The patch that this binder covered on Mu-like prophage protein gp16 was a set of hydrophobic side chains from neighboring helices, bordered by loops and a rim of polar and charged residues. The binder was a helical miniprotein of 88 residues. All structures and binding outcomes here were predicted by a model, not measured.

Target sequence: MANERNYARFYTLLKKMPGADKETLVEQYTNGRTTHLRETTQQEYNKMCRDMEQVAGYDERMSDIRRELRRKRSVCLKLMQQLGIDTTDWNRVNAFCEDARIAGKAFRHISIDELEALAVKLRAIKRKKEVSQGSSEGRGTVVMLSVNNSIEN

Starting binder: MSELEKLVEEFVKLVKEEDNPERAKAYGKMVEIMERVAKTGKVSEEDLHELAFQYLILVKLNGVSPEVIKLYTEIFKEMRELLKKANQ

Computed backbone of the complex, before any changes:
């Protein structure tokens, strides 16, 4: 096969991804046929580079998404804390959310859109609990702790 | 239990403690595909492409350790072999 390609496109992209392993990428995009860039078909090469280009532009968009995800997670974690869940323990937070009546999946896998719905549900559960406490005179108020320590990283 | 099922269980255990939200999202997408394929034995070209794409995201997000690379590579290989058999 004639190989007339300029590989600068790939190597420019690889520099933006310092953890990338060339042989692993080439092997994936050739379905295990080769680890050598020169042995990719034009279609395989273009698909690999296009995917790398999408990911290389990821940092700016991911920074915005990360901030929004952190904000929405923080709201849900505060609500869970107020309901008595130990939000310093990610295993407990994830297990609580895996209940089908809550979210049906681990907290770490809940999308930004789904976090909004979870917050609404948690507020409803909290409101119902507060009404119960108000109807039962003499019950103490539950004191909630801050839950910020598990959001970063 | 099949080799793929064992590898996927190990992968899930390895990545389930991920606290970074963007890395966890990428791992979640990978696990969803891996578990479905392990359960059904059915894999598509689109499944392999999505795995490769999420791997690129994880590389960009510094989410790839030697242990993750080893398990992921073996899982990808097993899924590729399933696809080859389905096409025979």

At the start, the binder's third helix lay across the patch, with L56 in the middle, while its fourth helix met target Q28 and N31. Each variant was built on, and compared with, the best design so far: the baseline.

## Variant 1: R23D and Y55F

With R23D and Y55F, the predicted association was less favorable than the baseline's. R23, on the binder's second helix, had no lasting contact, whereas Y55, on the third, rested against target T24 and L25. The variant could not be placed reliably, leaving it unclear whether the reversed charge or the missing hydroxyl mattered.

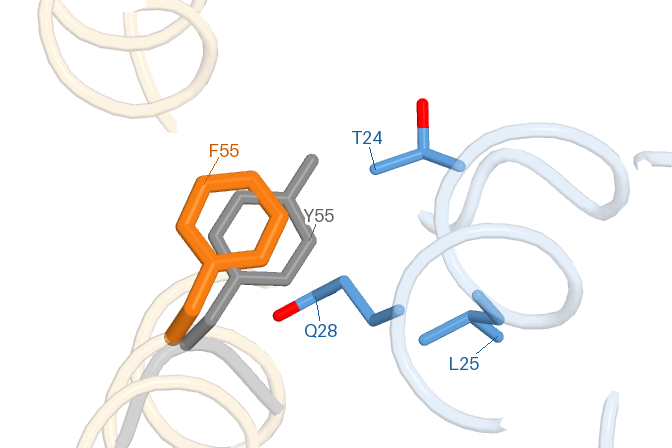
Y55F overlaid on the earlier pose, with the old side chain gray, the new one orange, and target T24, L25 and Q28 blue. Here and below, any dashes link polar atoms that lie close in one sampled model; the discussion ignores those that don't recur across predictions.

## Variant 2: L56V

L56V came next, and modelled binding dropped. The leucine had nestled among target M17, L25, Y29, D51, M52 and V55. Valine is a carbon shorter and probably could not reach as far into this pocket, though no dependable pose emerged to confirm it.

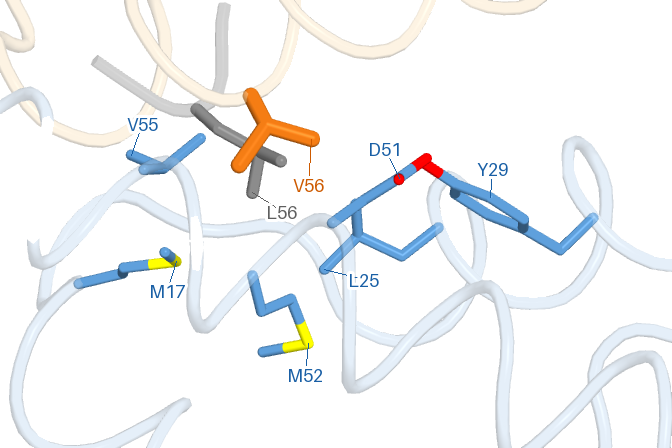
L56V among target M17, L25, Y29, D51, M52 and V55.

## Variant 3: V59M and T73K

The V59M and T73K variant was predicted to be a far better binder, and it became the baseline. On the third helix, methionine kept valine's contacts with target loop residues G19 and A20 and added a backbone-to-backbone hydrogen bond to G19. Nearby, binder N62 gained contact with target P18.

On the fourth helix, where threonine had no steady partner, lysine formed a salt bridge with target D21 and a hydrogen bond with T24. Both changes plausibly secured this edge of the site, but their contributions could not be separated.

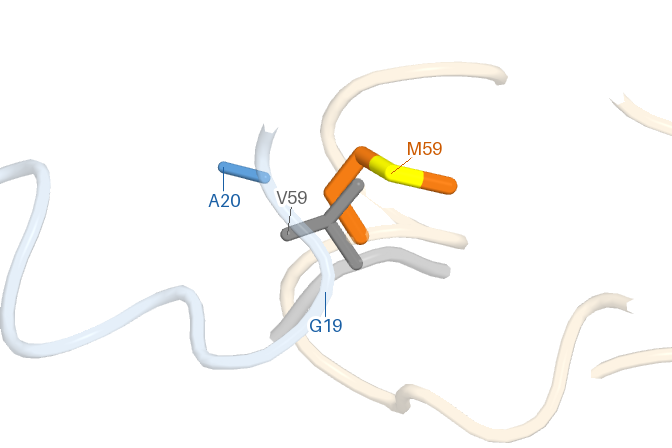
V59M beside target G19 and A20.

## Variant 4: I57S, M59Y and K60M

Summed up briefly, the prediction for I57S, M59Y and K60M was far worse, with no trustworthy pose. In the baseline, I57 had covered target V55 and Y58, M59 had held the G19 loop, and K60 had paired with target D59. Lost hydrophobic surface, a bulky ring against the loop and a missing salt bridge could each have contributed.

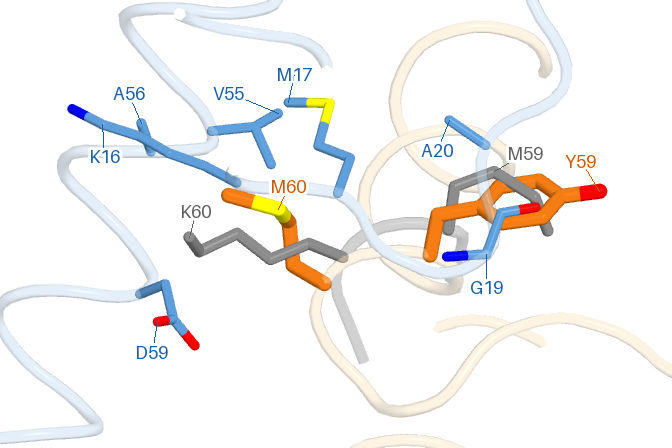
K60M and M59Y overlaid on the earlier pose, near target K16, G19, A20 and D59.

## Variant 5: F53L and M59K

Against the baseline, F53L and M59K were predicted to leave a much poorer binder. F53, on the third helix, had lain against target D51, Q54 and V55, and M59 against G19 and A20. A charged lysine may suit that snug loop contact badly, but the model found no convincing arrangement to test the idea against.

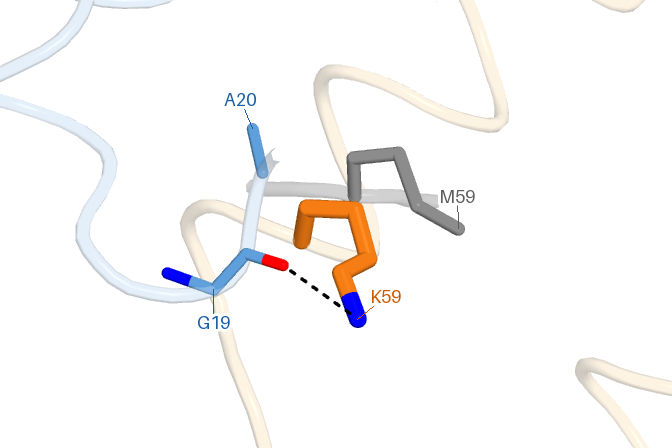
M59K beside target G19 and A20.

## Variant 6: K73E and F76K

For the binder carrying K73E and F76K, computed association was disfavored relative to the baseline. Position 73 gave up its salt bridge to target D21 and put a negative charge near target E27. K76 did pair with E27, but phenylalanine's packing against target Q28 disappeared, as did binder Y72's. The new pair apparently could not offset the repulsion and lost contacts.

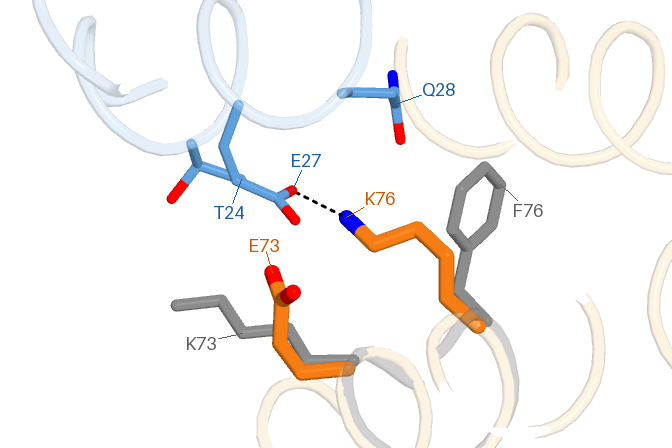
K73E and F76K near target T24, E27 and Q28, with the old binder overlaid on the new pose.

## Variant 7: F76W

F76W was tried alone, and binding rose, according to the model. Phenylalanine had touched only target Q28, while tryptophan spread across E27, Q28, N31 and G32. Its broader ring system likely suited this surface, where a target helix runs into a loop. The change was carried forward.

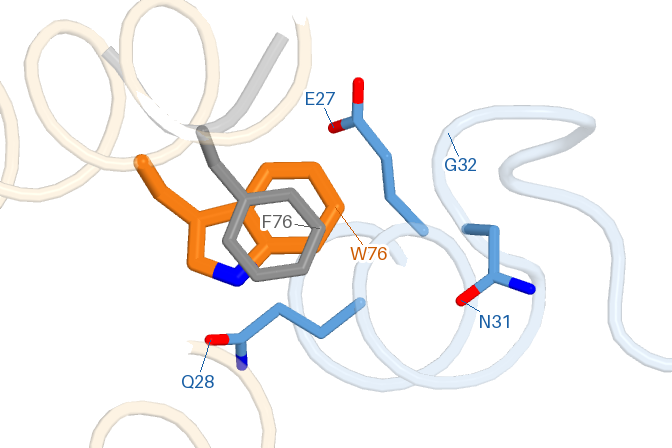
F76W against target E27, Q28, N31 and G32.

## Variant 8: M30I, I57F and I69S

The variant with M30I, I57F and I69S was a better predicted binder than the baseline, and all three changes were kept. F57 met the same target residues as isoleucine, V55 and Y58, perhaps fitting them better with its flat ring. I30, on the binder's second helix, stayed out of contact, and S69, on the fourth, just grazed target D21.

Elsewhere, binder M59 gained target D21 and L25, while binder Y55 and N62 lost L25 and P18, respectively. No single change could claim the gain.

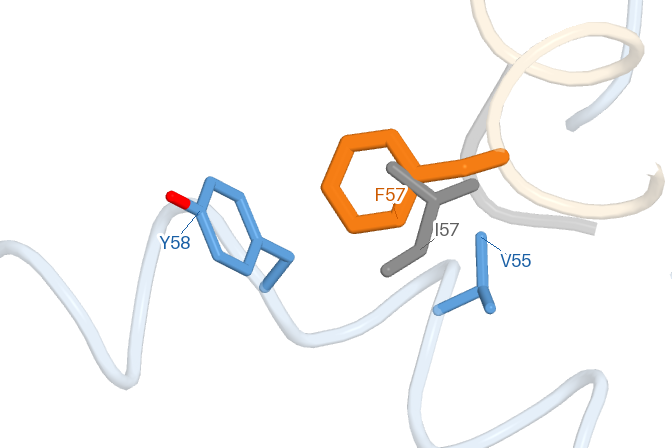
I57F against target V55 and Y58.

## Variant 9: F53L, F57R and K77L

In a word, the forecast for F53L, F57R and K77L was neutral, so the baseline stayed. L53 retained only target D51, and R57 only V55, while L77 settled against target E27, which lysine had merely brushed. A new hydrogen bond from binder Y55 to target D21 may have helped balance the lost aromatic packing.

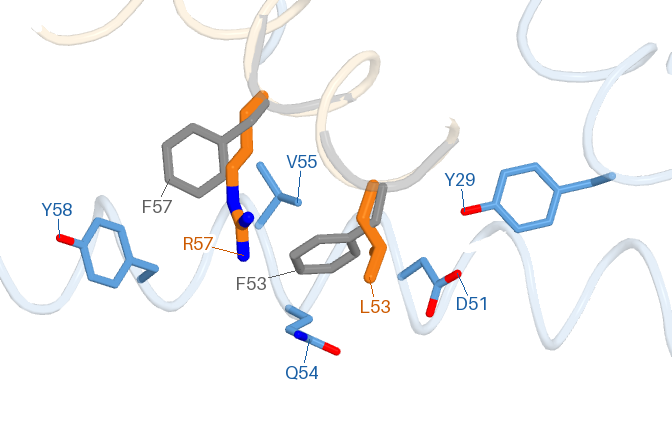
F53L and F57R near target D51, Q54, V55 and Y58.

## Variant 10: S69Y and W76N

S69Y and W76N were expected to make the binder far weaker than the baseline. Y69 gained packing and a hydrogen bond with target T24, but N76 held none of tryptophan's contacts, and binder R80 lost its hydrogen bond to target N31. Removing the large ring seemed the likelier cause, although it was not tested alone.

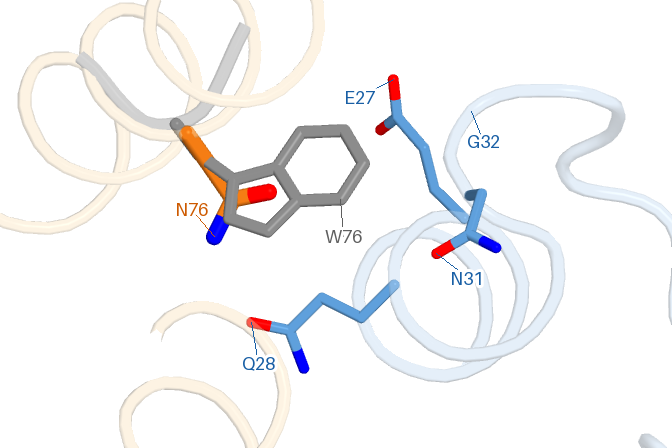
W76N near target E27, Q28, N31 and G32.

## Variant 11: L51Y and F53L

With L51Y and F53L, modelled association was on par with the baseline, and neither was kept. Binder position 51 only skimmed target Q28 with either side chain. L53 again let go of target Q54 and V55 as binder Y55 bonded to target D21, suggesting that the interface could adjust to a smaller hydrophobic residue here.

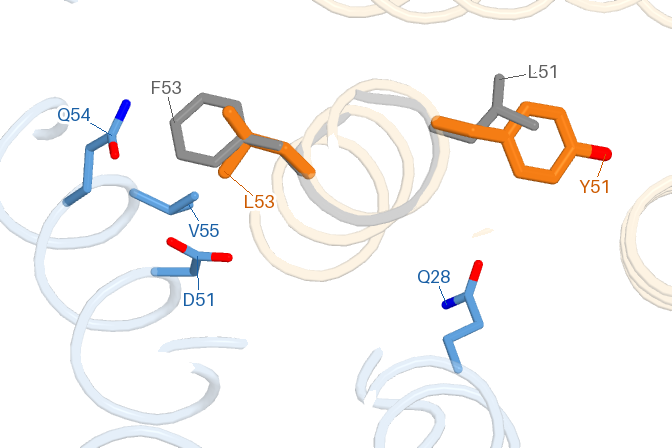
F53L and L51Y near target Q28, D51, Q54 and V55, with the old binder overlaid on the new pose.

## Variant 12: R80N

When R80N was tried, predicted binding held steady. Arginine, on the fourth helix, had leaned on target N31 and hydrogen-bonded to it. Asparagine bonded to that residue's backbone instead, so a polar contact seemed sufficient without the length or charge. The baseline kept R80.

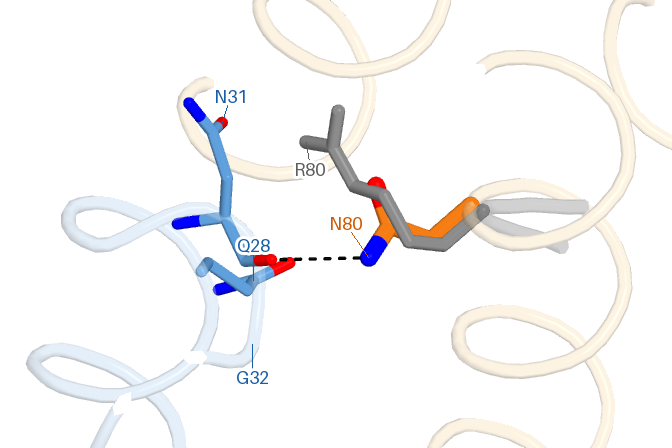
R80N near target Q28, N31 and G32.

## Variant 13: L56F

The L56F variant was computed to be a far worse binder than the baseline. Phenylalanine touched the same pocket residues as leucine, but binder A52, F57 and K60 lost contact with target Y29, V55 and A56, respectively. The ring was probably too large, propping the surrounding helix away from the target.

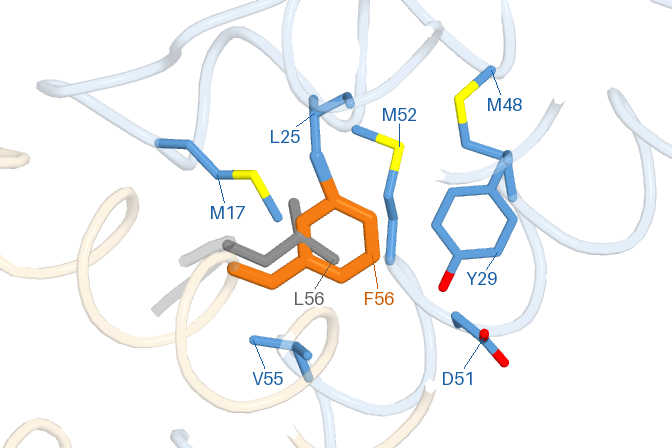
L56F among target M17, L25, Y29, M48, M52 and V55.

## Variant 14: H49R, F53R and K60L

For H49R, F53R and K60L, the one-word prediction was worse. Histidine, on the third helix, had hydrogen-bonded to target K47 and D51, whereas R49 scarcely reached K47. R53 brought a positive charge close to that same lysine, and L60 touched target D59 without a salt bridge. Repulsion and lost polar bonds were both plausible causes.

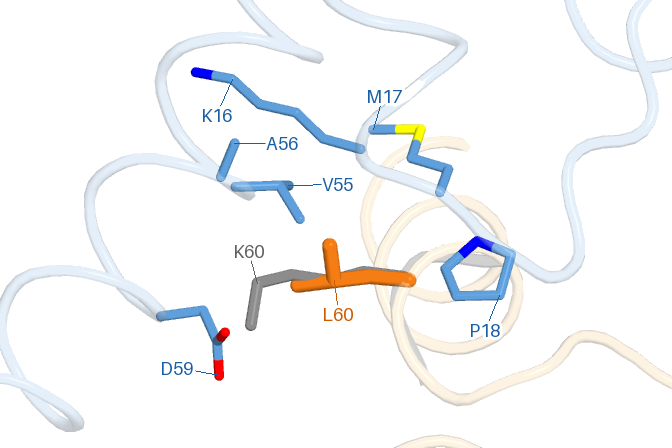
K60L near target K16, V55, A56 and D59.

## Variant 15: A52L, F57I and K84D

Together, A52L, F57I and K84D were predicted to weaken the binder greatly. L52 still met target Q28 and Y29, I57 still met V55 and Y58, and position 84 lost only a glancing touch on N31. Binder K60 and W76 slipped off target A56 and E27, respectively. Leucine may have crowded a space sized for alanine, but the contacts did not fully explain so large a drop.

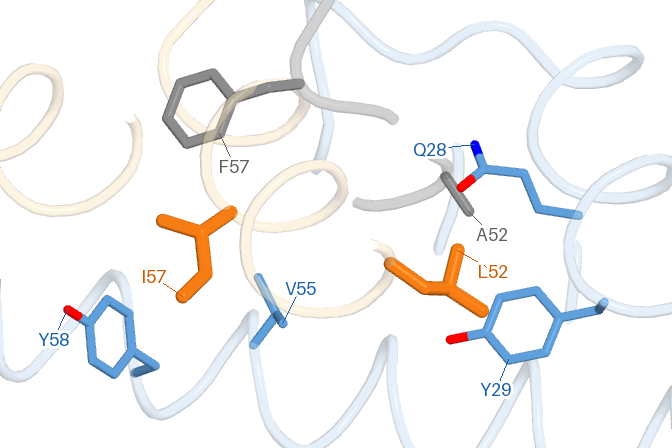
A52L and F57I against target Q28, Y29, V55 and Y58.

## Variant 16: M59I and K60P

For M59I and K60P, predicted association was less favorable than for the baseline. Isoleucine touched target M17 and A20 but lacked the backbone bond to G19, and proline gave up the salt bridge to target D59. Both residues suit helices less well than those they replaced, which may explain why binder L56 also lost target M17.

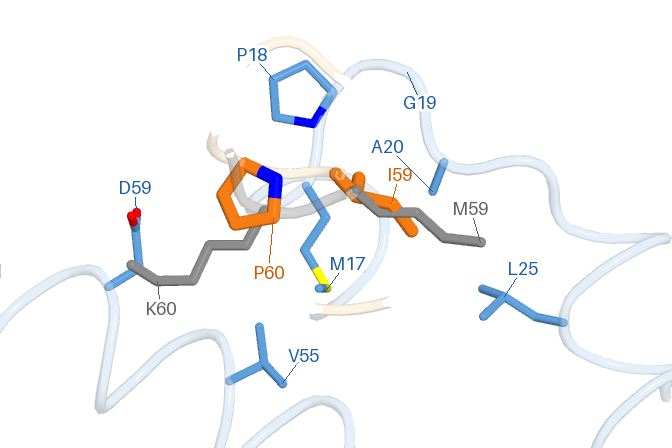
M59I and K60P near target M17, G19, A20 and D59, with the old binder overlaid on the new pose.

## Variant 17: F57Y and K60F

F57Y and K60F were tried together, and modelled binding stayed about level, so neither was adopted. Tyrosine kept target V55 and Y58 and added a hydrogen bond to R66. F60 lost the salt bridge to target D59 but extended its packing to K16 and M17. These gains apparently made up for the missing charge pair.

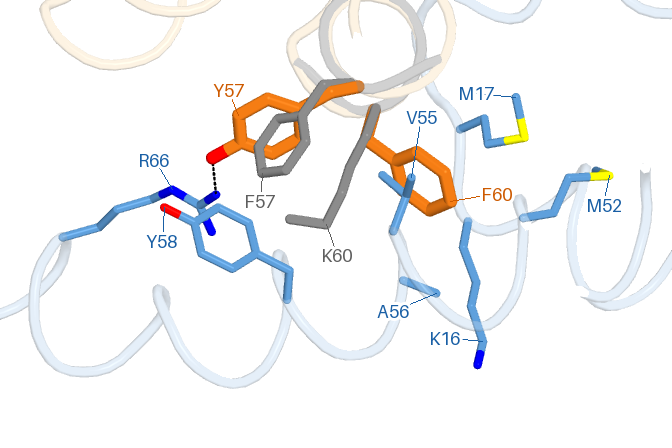
K60F and F57Y near target K16, M17, V55, Y58 and R66, with the old binder overlaid on the new pose.

## What this target wants

The best design was variant 8, carrying M30I, I57F, V59M, I69S, T73K and F76W. It was predicted to bind far better than the start, with a confidently modelled interface.

Final binder: MSELEKLVEEFVKLVKEEDNPERAKAYGKIVEIMERVAKTGKVSEEDLHELAFQYLFLMKLNGVSPEVSKLYKEIWKEMRELLKKANQ

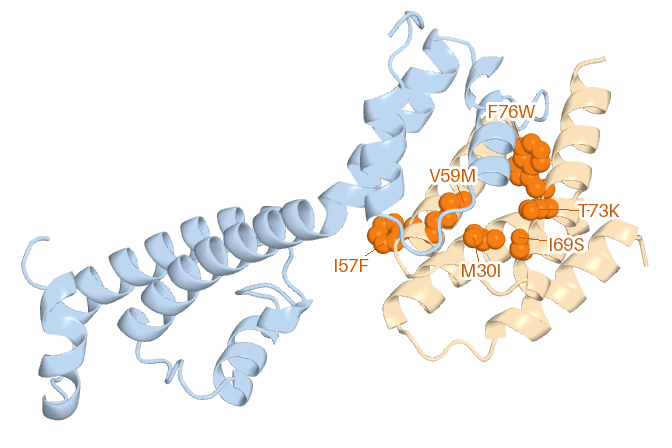
The final complex, with the target pale blue, the binder pale orange, and side chains that differ from the start as orange spheres.

The predictions favored a closely fitted third helix. Binder position 56 needed leucine in the pocket around target M17, L25, Y29 and M52, since both a smaller and a larger residue fared worse. Around it, the best design had a small alanine at 52, methionine at 59 along the target loop, and a hydrogen-bonding histidine at 49. On the fourth helix, the predictions favored a broad aromatic at 76 and, on evidence from paired changes, a positive charge at 73 facing target D21.

Other binder positions looked more forgiving: 80 accepted a shorter polar residue and, in combinations, 53 accepted leucine, 57 tyrosine or arginine, and 60 phenylalanine. The poorer predictions, mostly from grouped changes, argued against extra bulk at 52, a small polar residue at 76, proline in the contact helix, negative charge near target E27 and positive charge near target K47.